Side-chain replacements in a minibinder for ribosomal protein bS18

The target is the bacterial small ribosomal subunit protein bS18: MPVKSHSNVQTKQCYFCTANTKQIDYKDSEILRNFLNPQSKILPKRRTGLCATHQRMLSRSVKRARVMGFVPFTTR

The starting minibinder, which is the first reference: PMSRRELMEYLAEALMRLLDELEEEGEDDEEEIEDIQQIGAEVIREMAEENLYNLSPEELEREFRRRFRRLVRRYRRRRRRRRNNQ

Here is the predicted structure of the unmutated complex.
Amino acid sequence: MPVKSHSNVQTKQCYFCTANTKQIDYKDSEILRNFLNPQSKILPKRRTGLCATHQRMLSRSVKRARVMGFVPFTTR
Amino acid sequence: PMSRRELMEYLAEALMRLLDELEEEGEDDEEEIEDIQQIGAEVIREMAEENLYNLSPEELEREFRRRFRRLVRRYRRRRRRRRNNQ
């Protein structure tokens, strides 16, 4: 069976929807890093596969994580 | 008294609200927003090192906002000068 690329079933593609996440923990740097490129920049929604709601939450969580020292600021 | 982590978390939320307001106004470019975010993070780190744990949350946010606004104003003035001189 191919990878789950159902165009109409986004909950299977969105990591946080699948986990029933209500808030993203900015301290969880291992999880956040999965959504950053090598320069520590937040990947665009197309690349993350997240729904719009969770993409926004991710962005805020990464920014918080940068302030708190769990994720570096972008390089170059 | 508030722990260092709790103090930084509290001020980080204050910073996030300020950044949301700037993005809603739509006047700043992405590079400027990133620079302003880094300024805010540096202020928060400095305040955490100053052992301001005895201050109330309201006092902490007021002091953060005061330092942040001053530095952002200075940053924006320098950025405008470079554009005008270039």

Every verdict on binding here is computed from predicted structures, and nothing is measured.

What follows from changing I to W at position 44, where the binder's second helix rests on target V67? The variant is a poorer predicted binder, with no reliable placement on the target. The indole ring may be too bulky here.

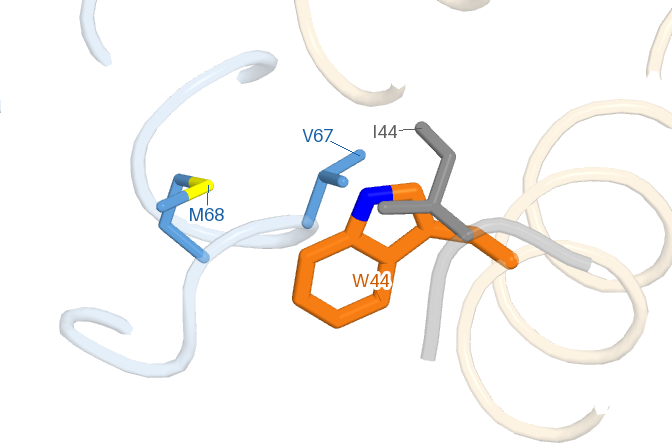
I to W at position 44 near target V67 and M68, with the old side chain gray, the new one orange and target residues blue. The close-ups each come from a single predicted structure, whose polar contacts are dashed; the description keeps to bonds found in a majority of the models.

Binder R5 grazes target K27, M68 and F70, while binder D20 forms a salt bridge with target R60. How do R to A at position 5 and D to V at position 20 fare together? The variant is predicted to bind worse, and its pose is uncertain. Losing the salt bridge is a plausible cause, but neither replacement is tested alone.

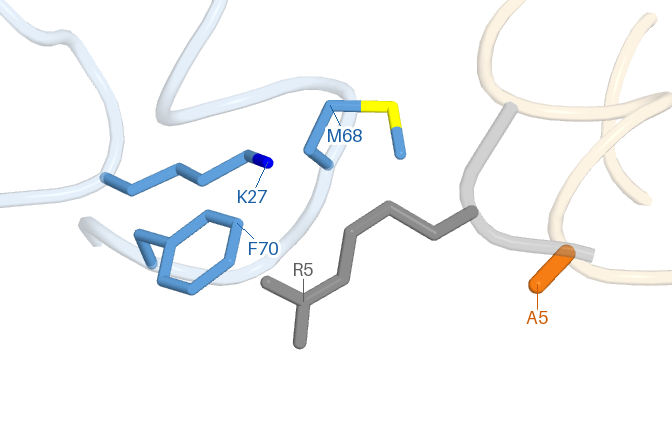
R to A at position 5, with target K27, M68 and F70.

Binder E34 lies at the edge of target K41 and T74, and binder Q37 rests against target K63 and F73. What about E to Y at position 34 with Q to L at position 37? The pair is predicted to be neutral and is not kept. The tyrosine meets target R66 and T74, while the leucine adds target V67, as does binder L15. More contact need not mean better predicted binding.

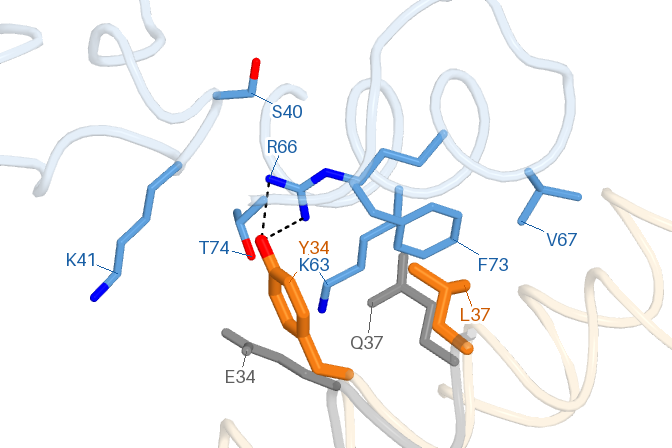
E to Y at position 34 and Q to L at position 37, with target K63, R66, V67, F73 and T74.

Does Q to R at position 38 matter, given that the glutamine leans on target F73? Predicted binding is about the same, so the reference stands. Arginine keeps that contact, probably through its similar hydrocarbon stem, and adds a hydrogen bond to the backbone of target T74 without evident benefit.

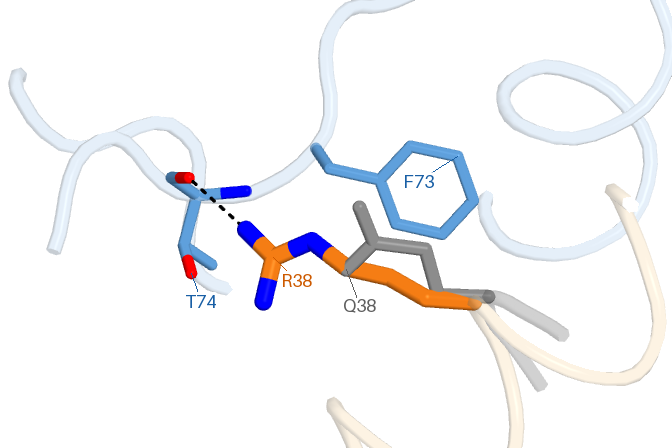
Q to R at position 38, with target F73 and T74.

What does I to M at position 44 do, where isoleucine sits against target V67? This variant is predicted to bind more tightly and becomes the reference. Methionine only brushes target V67 and M68, but binder A12 now meets target M68, binder L15 meets target V67, and binder E34 hydrogen-bonds to the backbone of target T74. Binder E9 loses its contact with target M68. A flexible, unbranched side chain may let both helices settle more favorably.

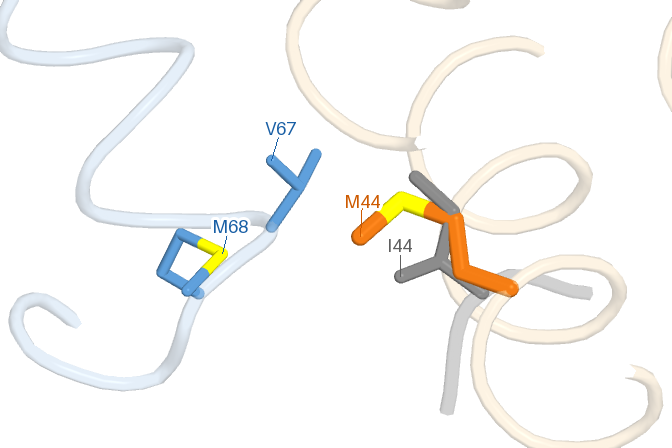
I to M at position 44, with target V67 and M68.

With binder M44 lightly touching target V67 and M68, how does M to Y at position 44 fare? It is predicted to be deleterious, and no dependable pose emerges. Together with the tryptophan result, this suggests that large, rigid rings do not fit here.

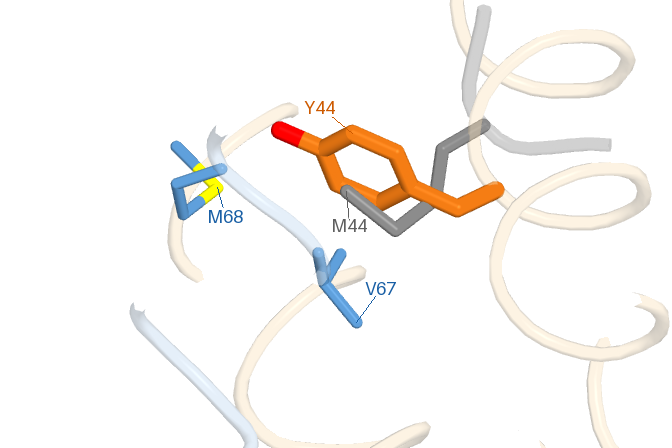
M to Y at position 44, with target V67 and M68.

In the reference, binder Q37 lies against target F73. What comes of Q to A at position 37? The variant is a better predicted binder, and the alanine is carried forward with M44. It still reaches target F73, although binder E9 loses a salt bridge with target K27. A methyl group may supply enough packing while favoring the helix and sparing a polar amide from burial.

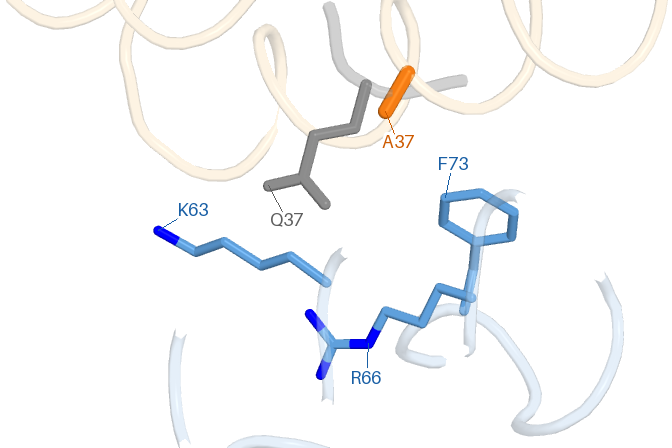
Q to A at position 37, with target K63, R66 and F73.

Binder N54 sits in a loop with no lasting target contact. What is the effect of N to G at position 54? The replacement is predicted to be neutral and is set aside. Glycine is equally detached, which probably explains the indifference, even though binder E31 and D35 gain contacts with target R76.

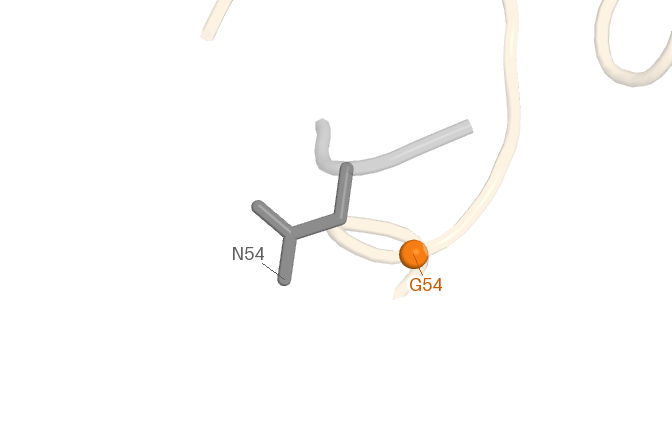
N to G at position 54, with the old binder laid onto the new pose and no target residue close enough to draw.

Binder E34 now forms a salt bridge with target R66, touches target F73 and T74, and hydrogen-bonds to the latter's backbone. What does E to Y at position 34 do in this setting? The variant is predicted to bind far more weakly. Tyrosine keeps the packing but loses both polar interactions. The same replacement was tolerated earlier alongside L37, perhaps because the glutamate then had little to lose.

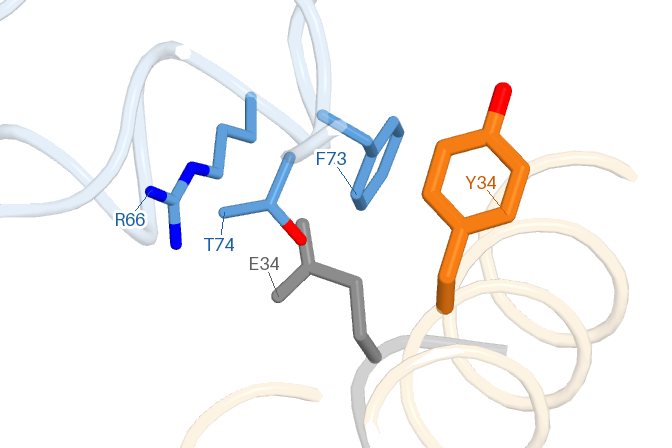
E to Y at position 34, with target R66, F73 and T74.

What happens with Q to F at position 38, where glutamine contacts target F73? The result is a poorer predicted binder. The two rings meet, but binder E34 loses its contact with target F73 and its hydrogen bond to the backbone of target T74. The new ring seems to disturb a valuable neighbor.

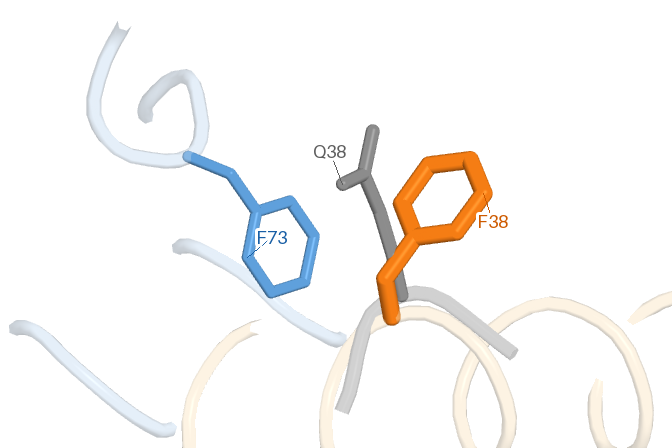
Q to F at position 38, with target F73.

Binder R5 lies against the similarly charged target K27, and binder L15 against target V67. How do R to K at position 5 and L to R at position 15 fare? The pair is predicted to be strongly deleterious, leaving no trustworthy pose. Placing a charge against nonpolar valine is the likelier cause, though the two effects cannot be separated.

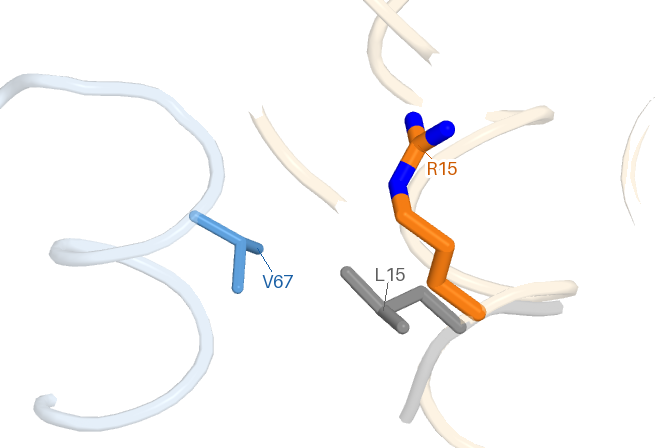
L to R at position 15 near target V67, with the variant laid onto the earlier design's pose.

What about L to M at position 15, exchanging that same leucine on target V67? This variant is predicted to bind much worse. Methionine still touches the valine, and binder R5 is even relieved of the nearby charge of target K27, so the contacts do not explain the drop. Leucine's branched shape may matter.

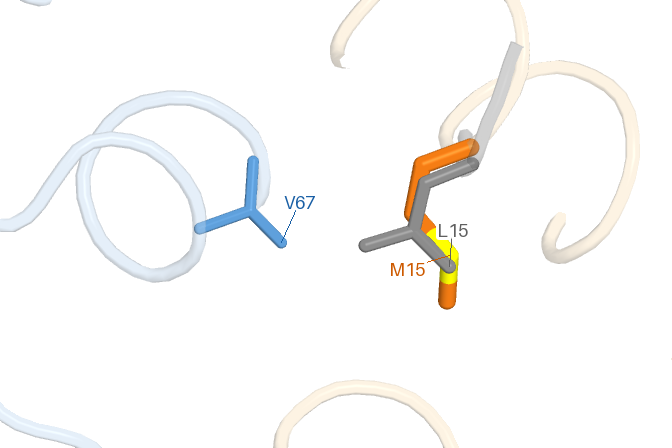
L to M at position 15, with target V67.

In the reference, binder R5 remains beside target K27, and binder E13 forms a salt bridge with target R64. What results from R to Q at position 5 with E to D at position 13? The variant is predicted to bind better, and both replacements join the reference. Glutamine skims target Y26, K27 and M68, and aspartate keeps the bridge. Binder E9 regains its salt bridge with target K27, while binder A41 loses contact with target F73. Relief of charge repulsion is a reasonable explanation, but neither replacement can take sole credit.

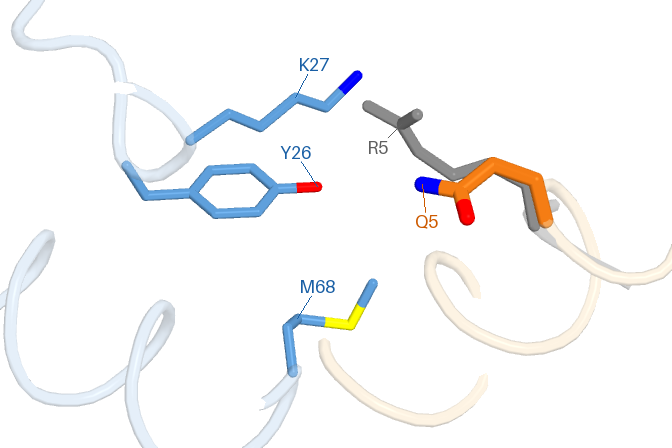
R to Q at position 5, with target Y26, K27 and M68.

Binder A41 sits on target V67. How does A to F at position 41 turn out? It gives a much poorer predicted binder. The ring reaches target V67 and F73, but binder E9 loses its bonds to target Y26 and K27, and binder E34 comes off target F73. The added bulk probably pries other parts of the interface apart.

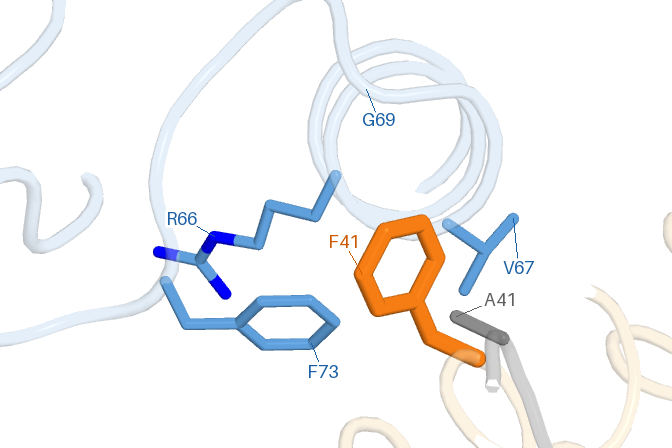
A to F at position 41, with target R66, V67, G69 and F73.

What follows from D to P at position 35, where aspartate only just reaches target R76? The variant is predicted to bind more weakly. Proline makes no consistent target contact, although binder A41 regains target F73. Proline may distort the second helix, and it also removes a negative charge near an arginine.

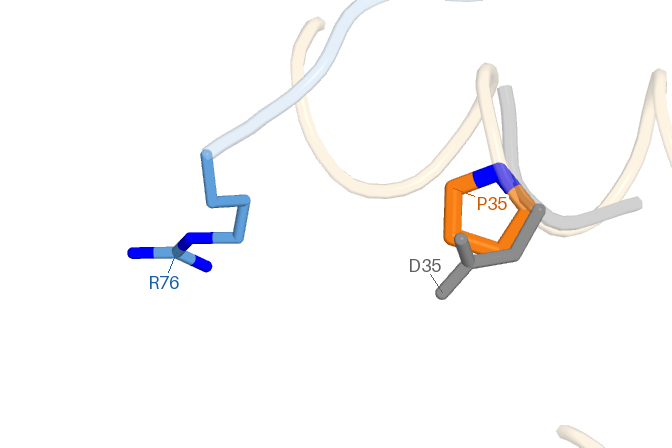
D to P at position 35, with target R76.

Binder E9 hydrogen-bonds to target Y26 and pairs with target K27, while binder D20 pairs with target R60. What do E to H at position 9 and D to M at position 20 do together? They are predicted to be highly deleterious. Histidine keeps the hydrogen bond and touches target M68, but methionine finds no steady partner. Both salt bridges vanish, which likely explains the loss, though their shares are unknown.

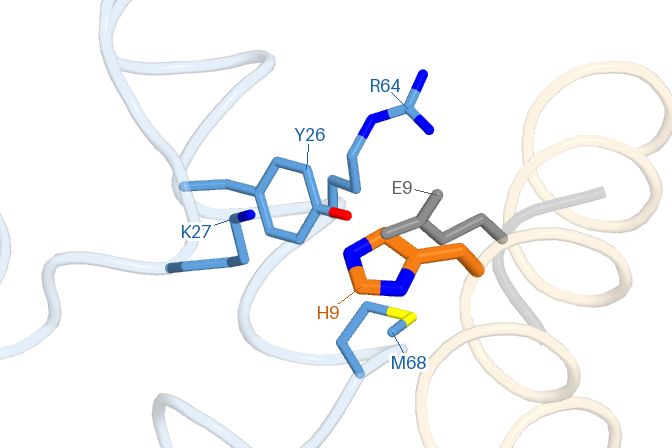
E to H at position 9, with target Y26, K27, R64 and M68.

What if only the glutamate bonded to target Y26 and K27 changes, through E to Y at position 9? The variant is predicted to bind far worse. Tyrosine lies against target K27 and M68 but makes neither polar interaction, suggesting that packing cannot stand in for the carboxylate.

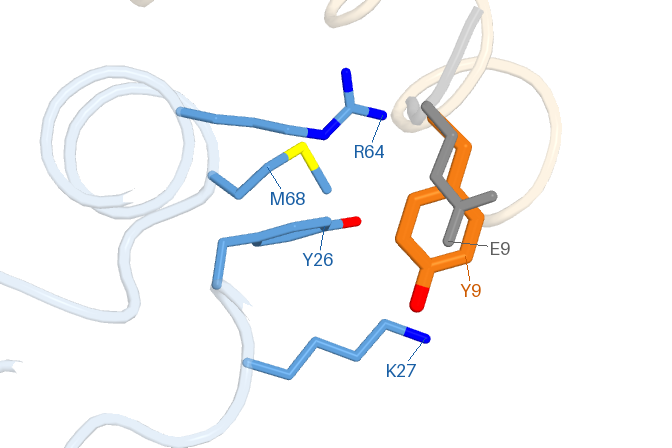
E to Y at position 9, with target Y26, K27, R64 and M68.

Binder E23 forms a salt bridge with target K63. How does E to Q at position 23 fare? It is predicted to be deleterious. Glutamine hardly reaches the lysine, and since it is about the size of glutamate, the missing charge is the probable cause.

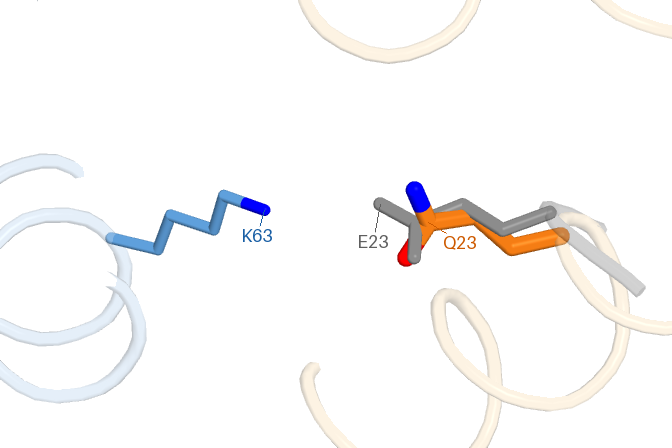
E to Q at position 23, with target K63.

Binder A37 rests on target F73, and binder R45 grazes target V67. What comes of A to G at position 37 with R to H at position 45? The variant is predicted to bind worse. Histidine hydrogen-bonds to the backbone of target V67, and binder M44 closes on that valine, but glycine scarcely meets target F73. Binder E9 loses its salt bridge with target K27, and binder E34 loses packing and a hydrogen bond with target T74. Glycine may loosen the helix, though histidine could also contribute.

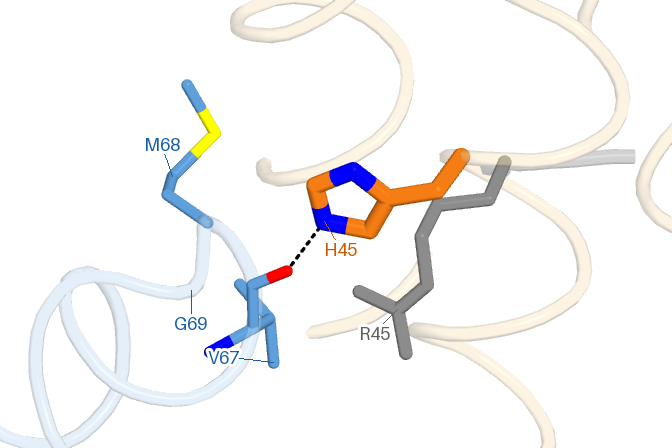
R to H at position 45, with target V67, M68 and G69.

The best design overall carries R to Q at position 5, E to D at position 13, Q to A at position 37 and I to M at position 44. Its interface is confidently modelled, and it is predicted to bind far more tightly than the start.

Its sequence is: PMSRQELMEYLADALMRLLDELEEEGEDDEEEIEDIAQIGAEVMREMAEENLYNLSPEELEREFRRRFRRLVRRYRRRRRRRRNNQ

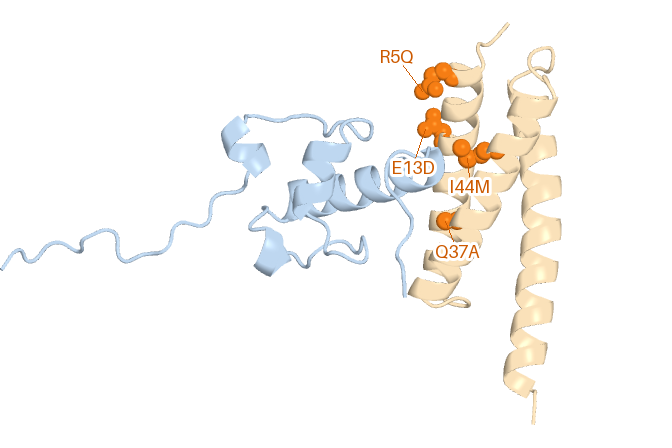
The final complex, with the target pale blue, the binder pale orange and side chains that differ from the start as orange spheres.

The predictions favor a binder that surrounds a closely fitted nonpolar patch with acidic side chains. Binder E9 pairs with target K27 and hydrogen-bonds to target Y26. Binder D13, D20, E23 and E31 pair with target R64, R60, K63 and R76 respectively, and binder E34 engages target R66, T74 and R76. Single replacements support the acids at positions 9, 23 and 34 most directly. A neutral residue at position 5 may help beside target K27.

In the nonpolar patch, binder M8 and A12 cover target M68, binder L15 and A41 cover target V67, and binder A37 and Q38 meet target F73. Binder M16 lies along target R60, K63 and R64. The predictions prefer leucine at 15, alanine at 37 and 41, glutamine or arginine at 38, and flexible methionine at 44. They disfavor aromatic rings at 38, 41 and 44, proline at 35 within the helix, and trading an established salt bridge for extra packing.